The starting design is an 87-residue helical minibinder, and its target is a LexA DNA binding domain-containing protein from Enterobacteriaceae. Nothing here has been tested at the bench: the structures and all effects on binding are computed predictions.

The target sequence: MEERKPLTDRQQQVLNALVDFHNMHGYPPTYTELAALIGVASGNAAFEHLRALVKKGYITIASGTARGIKVIGVNDTLALDEAEQVIRALLEGEESSADLAQEWLKRRGSAA

The starting binder: SAAEDVRELRRLQRRLERSVRRLARAKARGEDVREARRRFIRSAAIFLLYLVEASGRGLSPRIVQRFFRAIFALVQRAKRILAAPPQ

Predicted structure:
């Protein structure tokens, strides 16, 4: 049983837009950019849609920060694309693919 | 915590194991192998990425290597399924 209340179809659409933008750009949208993505007139109108997502625990918003929207539980899209490339290399490649995967794992682990 | 990371990694491993079984069934039935293959890749990537992030949070290198070997083994199993002749 999930701890969070389920999203309405519209709220899911808004969450999907946040995820898709992050996947494309590597950072979250501003409120103005989100407004365009979800078809509302203003950043303030976009923010009203985000309130429900914050309340339900799907996102957080850092105040005073441009691009402060963070989707809870969503991995960095760029890192997920890299992980998929590693898996494809292992699936399609030869014995050397394991060395590449371990090198990738070291590089990502040391970024801390 | 390390205990939370191990619990999640076990869950991700079970999810990946299920995706291998779905791939095997789709292959045996001549069904949508491309979709099952895509789902396998996504599940493995999520597992691998979580493992990398747990490693960055200080999860023991021995535990990290154990889960990486599990991912690798499941990918090799999927590779054999995909290479098998149709039945």
């Amino acid at each position: 049983m999930e701890e969070r209340k389920p999203l309405t179809d519209r709220q899911q659409q808004v969450l999907n837009a946040l995820v898709d933008f992050h996947n494309m750009h590597g950072y979250p949208p501003t409120y103005t950019e989100l407004a365009a993505l979800i078809g509302v007139a203003s950043g303030n109108a976009a923010f009203e849609h985000l309130r429900a997502l914050v309340k339900k625990g799907y996102i957080t918003i850092a105040s005073g920060t441009a691009r402060g929207i963070k989707v809870i539980g969503v991995n960095d899209t760029l890192a997920l694309d890299e992980a998929e490339q590693v898996i494809r290399a292992l699936l399609e490649g030869e014995e050397s693919s394991a060395d590449l995967a371990q090198e990738w794992l070291k590089r990502r682990g040391s970024a801390a | 915590s390390a205990a939370e990371d191990v619990r999640e990694l076990r869950r991700l491993q079970r999810r990946l194991e299920r995706s291998v079984r779905r791939l095997a069934r789709a292959k045996a039935r001549g069904e949508d192998v491309r979709e099952a293959r895509r789902r396998f890749i996504r599940s493995a990537a999520i597992f691998l990425l979580y493992l990398v992030e747990a490693s960055g949070r200080g999860l023991s290198p021995r535990i990290v290597q154990r889960f990486f070997r599990a991912i690798f083994a499941l990918v090799q199993r999927a590779k054999r399924i995909l290479a098998a002749p149709p039945q």

The binder lays its second and third helices across the helices near the target's C-terminus. On helix 2, I41, A44, A45, L48, L49 and V52 cover a largely nonpolar surface that includes the target's L80, I87 and W104, while R37 and R42 form salt bridges with the target's E92 and E84. Helix 3 runs alongside, reaching from the target's L105 to its L91. Each mutant is compared with the parent sequence, meaning the best design up to that point, and its changes carry forward only if it improves on that parent.

We begin on helix 3, where F72 rests against the target's L90 and A98. Applied to the starting design, F72→V is predicted to favor binding. The valine only grazes L90, but binder V75 now reaches target I87, and binder G56 gains a backbone hydrogen bond with target G109. Removing the bulky ring may let the neighboring surfaces settle together. V72 joins the parent sequence.

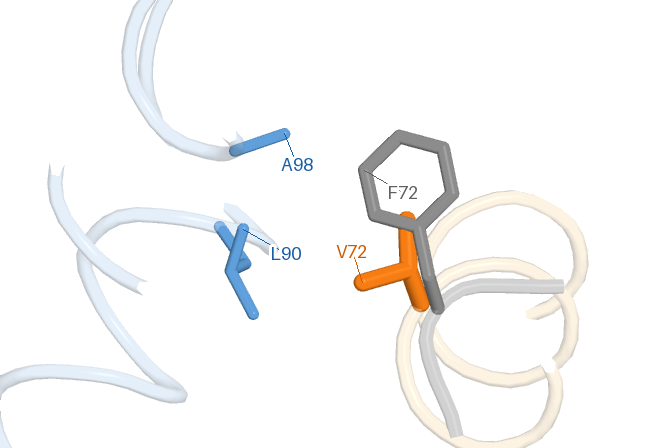
F72→V beside target L90 and A98, with the old side chain in gray, the new one in orange and target residues in blue. The close-ups each come from a single predicted structure, whose polar contacts are dashed; the text follows the consensus of the predictions, so the two can differ.

A45, on helix 2, sits against the target's A83 and E84. When A45→L is modelled, it hurts binding badly. The leucine adds contact with target L80, but binder I41 loses its hold on target E84, I87 and R88. A large side chain here probably wedges the helices apart, so the alanine stays.

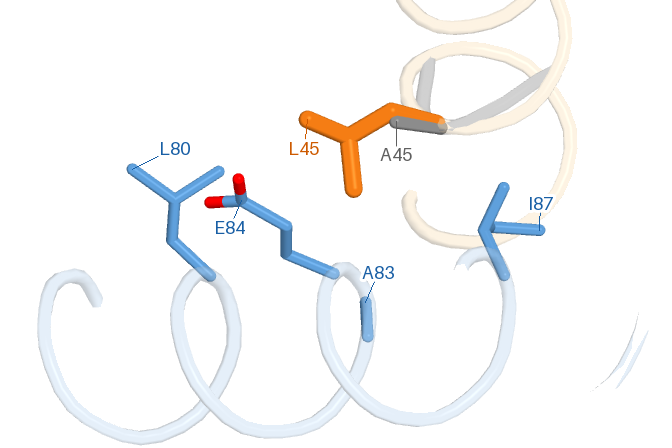
A45→L near target L80, A83, E84 and I87, with the old binder overlaid on the new pose.

Farther along helix 2, V52 meets the target's W104, L105 and R108. With V52→A in place, the target is expected to be engaged better than by the parent sequence. Alanine still touches W104 and R108, and binder L51 takes over the contact with L105. The smaller residue seems to fit more comfortably beside the large tryptophan, and A52 is kept.

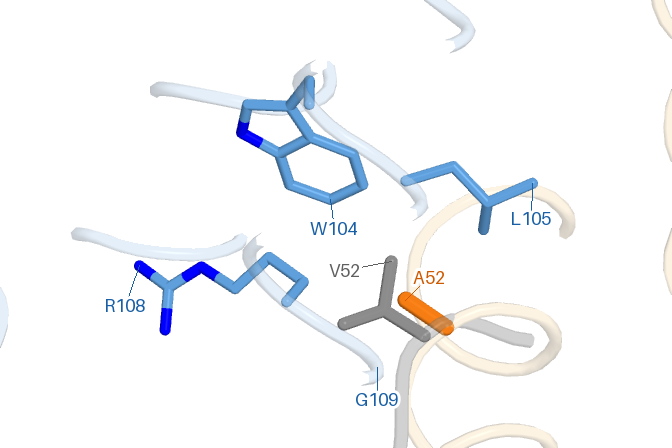
V52→A with target W104, L105, R108 and G109.

The next mutant combines L48→E and L51→E on helix 2 with L82→I on helix 3. In the parent, L48 nestles among target V86, I87 and W104, L51 touches target L105, and L82 touches target L91. Predicted binding after these changes is much weaker. The pose shifts, both glutamates pair with target R108, and binder A52 loses its contacts, while I82 still meets L91. The salt bridges probably cannot repay the cost of putting charge on a nonpolar surface, though this mutant cannot assign the blame to one change.

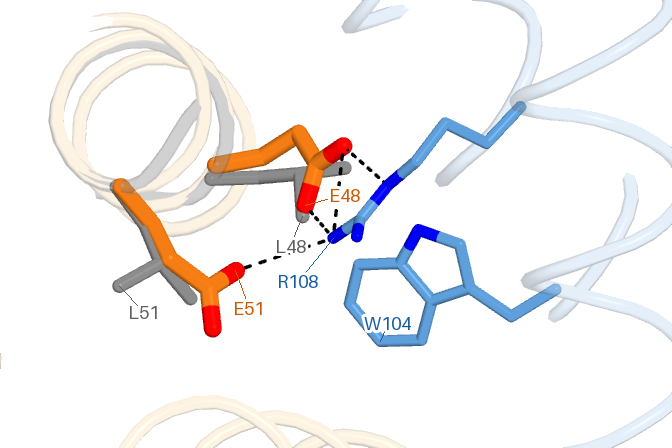
L48→E and L51→E near target W104 and R108, with the old binder overlaid on the new pose.

R42, on helix 2, forms a salt bridge with the target's E84. Applied to the parent sequence, R42→V is computed to be binding-neutral. Valine gives up the bridge and hardly reaches E84. This ion pair appears to add little, as is common when water competes for the charges. The parent keeps R42.

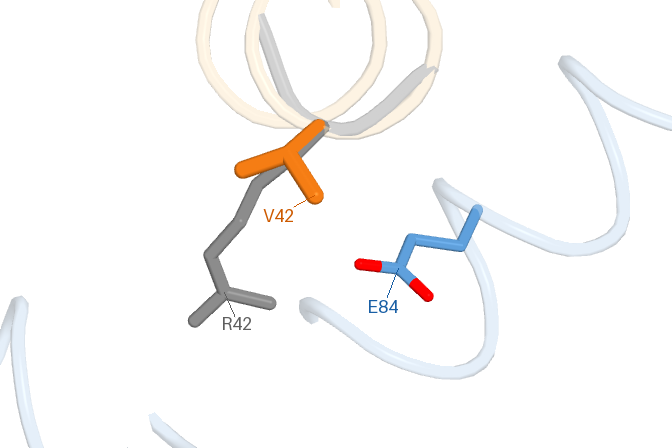
R42→V beside target E84, with the old binder overlaid on the new pose.

L48→Q changes only the helix 2 leucine that contacts target V86, I87 and W104. In the prediction, it hurts binding. Glutamine stays against W104 and hydrogen-bonds to the backbone of target A101, but lets go of V86 and I87. A hydrogen bond looks like a poor trade for hydrophobic contact in this pocket.

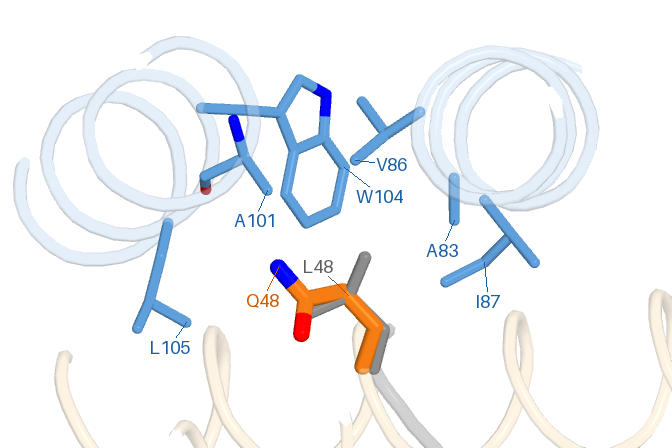
L48→Q among target A83, V86, I87, A101, W104 and L105.

S55→D, G56→S and K79→F come as a set. S55 and G56, at the end of helix 2, lie at the fringe of target G109, while K79 on helix 3 leans on target L91. With these changes in place, the modelled binder engages the target about as well as its parent. D55 and S56 sit closer against G109, and F79 spreads across target L91, E92 and G93. The added contact brings no clear benefit, although opposing effects could be cancelling.

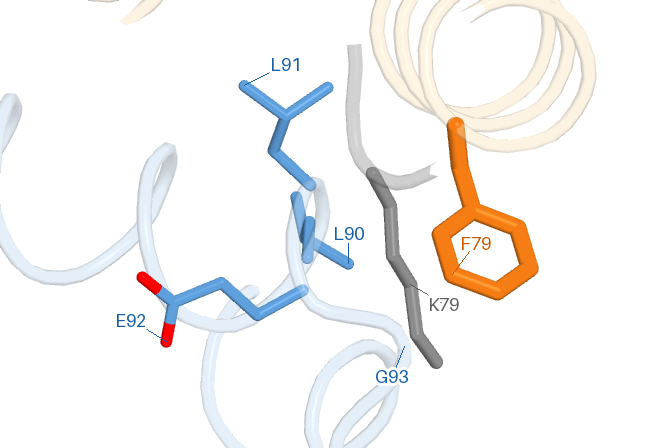
K79→F with target L90, L91, E92 and G93.

Another set, all on helix 2, is R37→K, R42→G and L49→R. R37 touches target L91 and pairs with E92, close to the like charge of target R88. R42 pairs with target E84, and L49 covers target A79 and L80. Binding after these changes is predicted to be weaker. Both salt bridges disappear, while R49 keeps the leucine's partners. The lost ion pairs, a helix-loosening glycine and a charge beside nonpolar residues could each contribute.

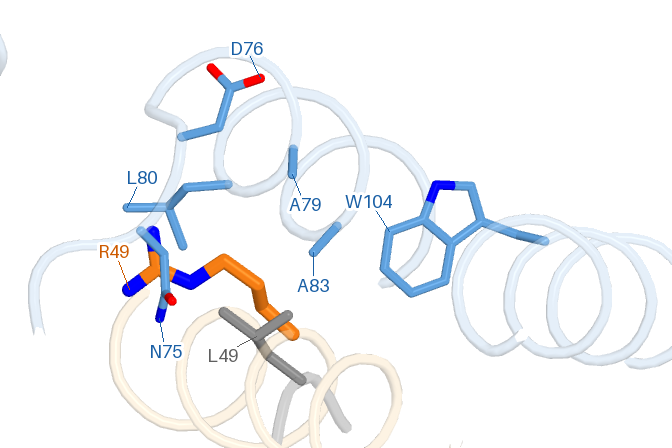
L49→R near target N75, D76, A79, L80, A83 and W104.

I46, on helix 2, just brushes the target's L80. Applied to the parent sequence, I46→V is predicted to be binding-neutral. Both the valine and binder R42 now rest against L80, but this position is probably too peripheral for so modest a change to matter.

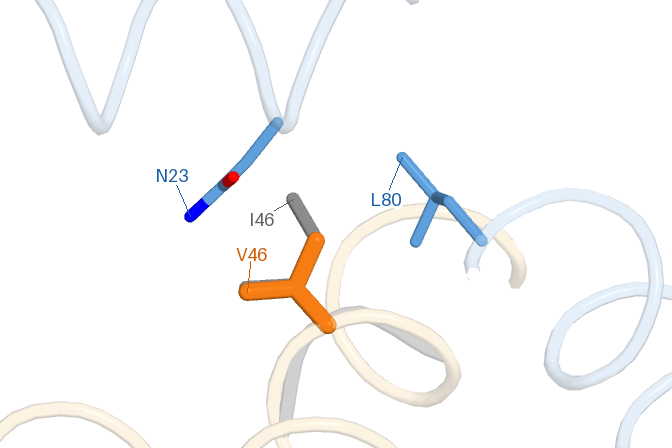
I46→V near target N23 and L80, with the old binder overlaid on the new pose.

I41 reaches from helix 2 to the target's E84, I87, R88 and L91. When I41→L is modelled, it neither helps nor hurts binding. Leucine retains only I87 and R88, and binder R42 loses its salt bridge, while binder L48 picks up target A83. The site seems to tolerate a hydrophobic side chain of a different shape.

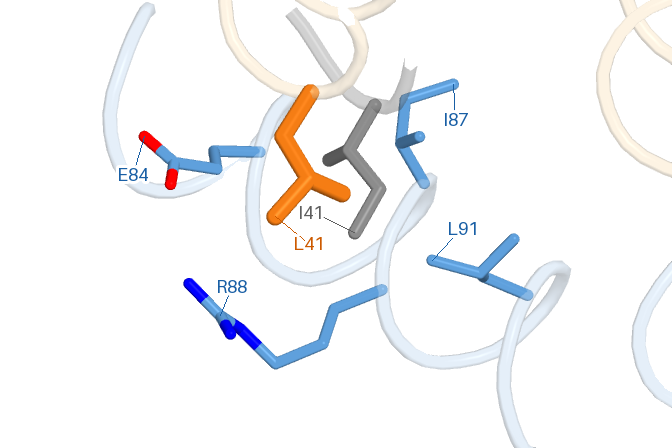
I41→L with target E84, I87, R88 and L91.

Back at L49, helix 2 lies over the target's A79 and L80. With L49→Y in place, predicted engagement is about as good as the parent's. Tyrosine preserves those contacts and adds a hydrogen bond to target D76, which may be worth little more than the bonds to water it replaces.

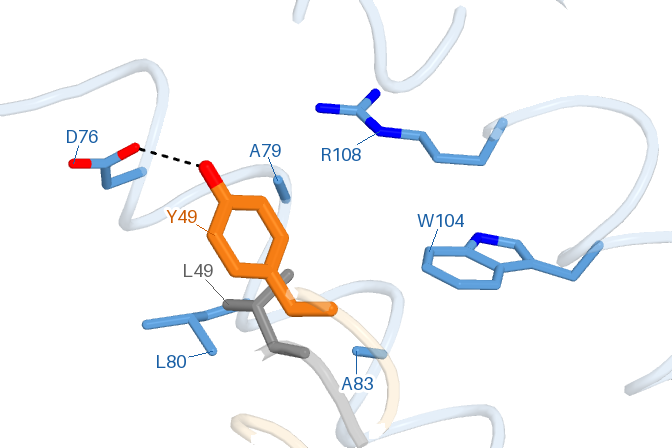
L49→Y near target D76, A79, L80, A83, W104 and R108.

On helix 3, the ring of F68 lies against the target's A101, Q102 and L105. Computed binding after F68→Q is weaker. Glutamine still meets Q102 and L105 but loses A101, and the hydrogen bond from binder Q65 to target Q102 goes too. This patch likely prefers a broad nonpolar face to a flexible amide.

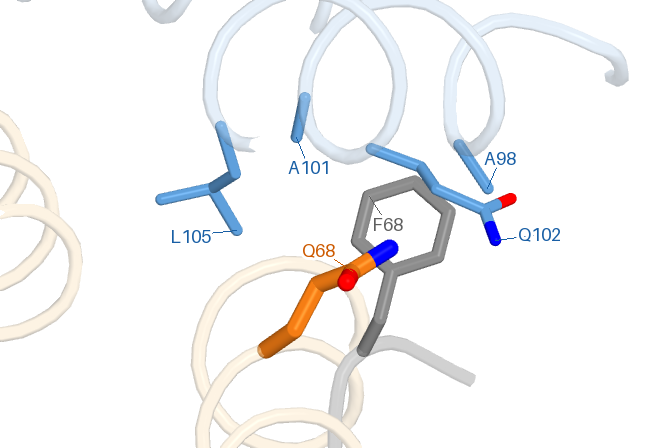
F68→Q with target A98, A101, Q102 and L105.

L48→F puts a ring where the binder's leucine meets target V86, I87 and W104. Applied to the parent sequence, it is expected to be binding-neutral. Phenylalanine keeps those partners and extends to target A83, A101 and L105. Together with the glutamine and glutamate mutants, this suggests that nonpolar character matters more here than extra size. The parent keeps L48.

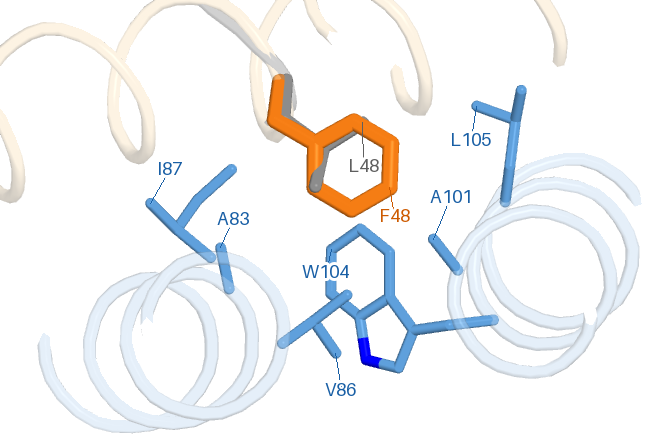
L48→F among target A83, V86, I87, A101, W104 and L105.

A26 sits on the binder's first helix and has no lasting contact with the target. Modelling A26→K shows neither help nor harm to binding. The lysine also stays out of reach, which probably explains the result.

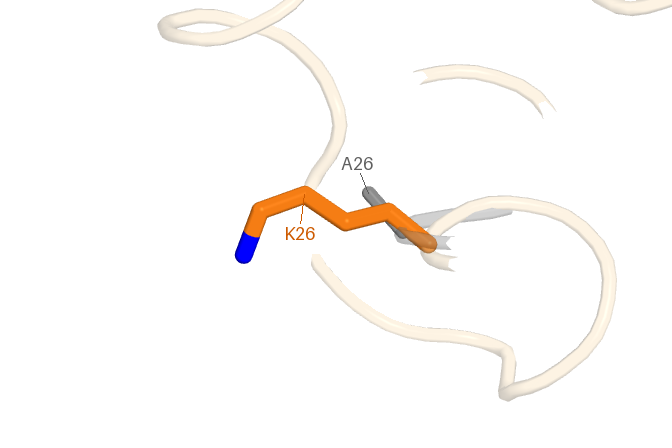
A26→K, with the old binder overlaid on the new pose and no target residue near enough to draw.

I71, on helix 3, makes only glancing contact with the target's I87. With I71→V in place, the target is predicted to be engaged about as well as before. Valine skims I87 in the same way, so the missing methyl group was presumably doing little.

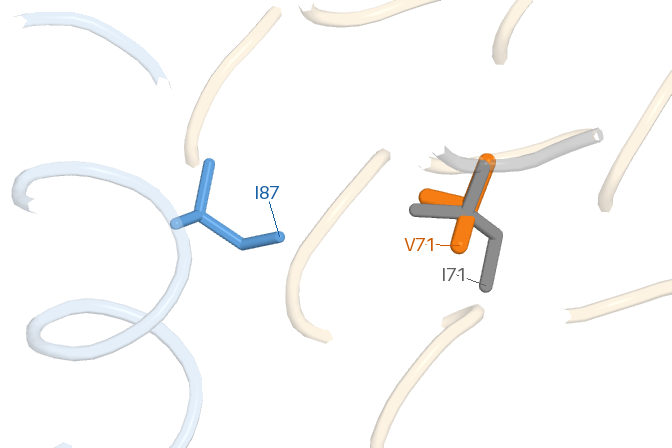
I71→V beside target I87.

K79→H replaces the helix 3 lysine that leans on the target's L91. Predicted binding after this change is stronger. Histidine maintains that contact and adds a hydrogen bond to the backbone of L91. A compact ring with a hydrogen-bond donor may suit the end of this target helix, where backbone carbonyls are left available. The phenylalanine tried here in an earlier combination offers no such donor. H79 enters the parent sequence.

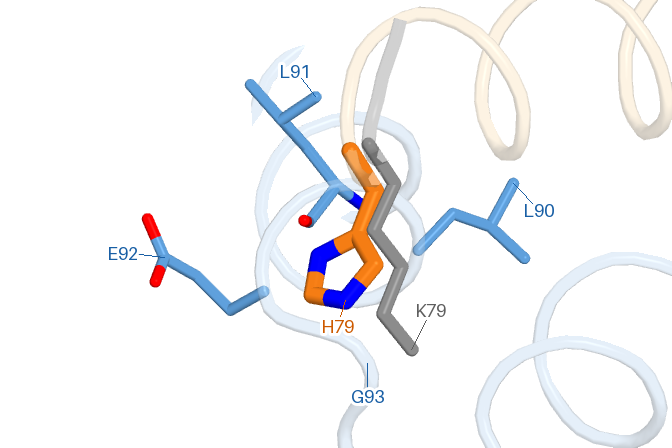
K79→H with target L90, L91, E92 and G93.

F40→V, A44→G and G56→A are made together along helix 2. F40 touches target L91, A44 touches target I87, and G56 shares a backbone hydrogen bond with target G109. Applied to the parent sequence, the trio favors binding in the prediction. V40 and G44 make only faint contact, while A56 keeps the hydrogen bond and also settles against G109. Binder S55 gains its own hydrogen bond to that residue's backbone, and binder H79 reaches target G93. Less bulk in one part of the helix may let its end sit closer, but no single change can take the credit. All three are kept.

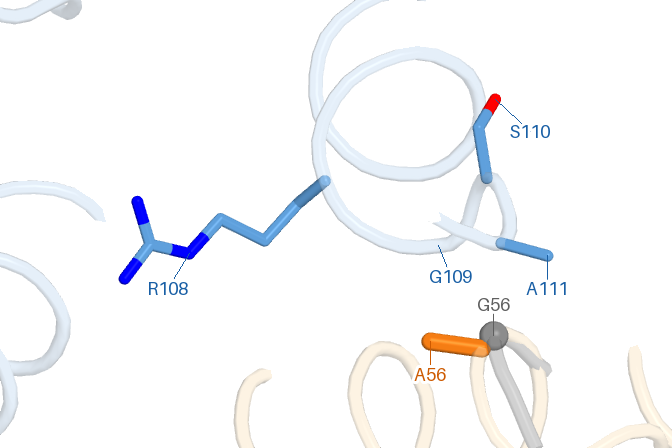
G56→A near target R108, G109, S110 and A111.

F68→D returns to the helix 3 ring that covers target A101, Q102 and L105. When modelled, it hurts binding severely. Aspartate holds on to L105 alone, and binder Q65 again loses its hydrogen bond to Q102. Being short and charged, aspartate probably suits this mostly nonpolar patch even less than glutamine does. F68 stays.

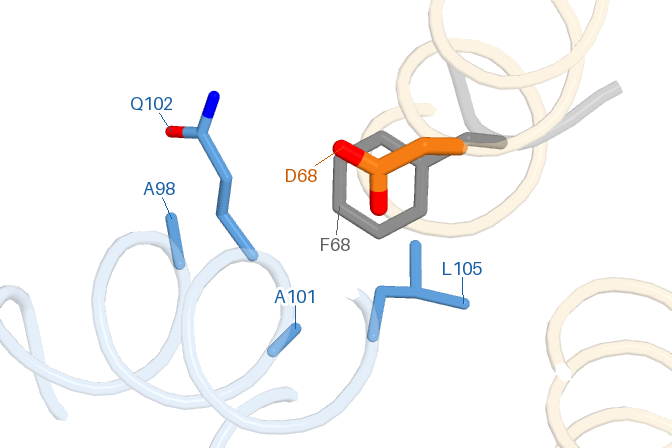
F68→D with target A98, A101, Q102 and L105.

The best design overall carries F40→V, A44→G, V52→A, G56→A, F72→V and K79→H. It is predicted to bind far better than the starting design, and its interface is modelled with confidence.

Its sequence: SAAEDVRELRRLQRRLERSVRRLARAKARGEDVREARRRVIRSGAIFLLYLAEASARGLSPRIVQRFFRAIVALVQRAHRILAAPPQ

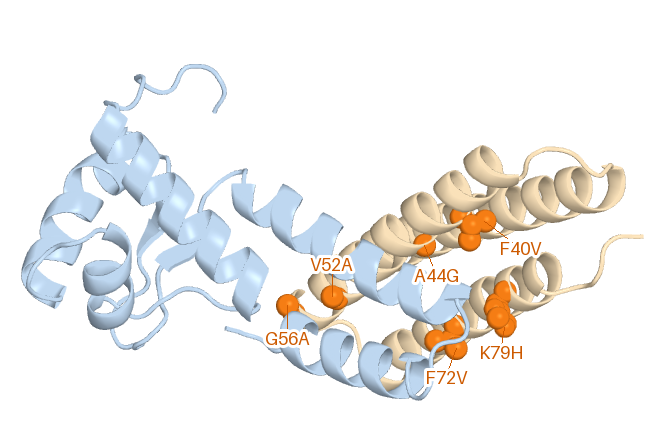
The whole final complex, with the target in pale blue, the binder in pale orange and side chains that differ from the start as orange spheres.

For this target, the predictions favor a hydrophobic core built around binder positions 48 and 68. Position 48 takes leucine or phenylalanine against target V86, I87 and W104, and position 68 does best, among the residues tried, with phenylalanine against target A101, Q102 and L105. Binder I41, L49, L51, V75 and L82 extend that surface, with leucine tolerated at 41 and tyrosine at 49. Around the core, smaller side chains are preferred: alanine at 45 and 52, and valine at 72. V40, G44 and A56 are supported only as a group.

At the rim, the predictions favor histidine at binder position 79, within hydrogen-bonding reach of the target backbone, while the salt bridge from position 42 appears dispensable. The things to avoid are bulk at 45 and polar or charged side chains at 48 and 68, even when they offer a new hydrogen bond or salt bridge.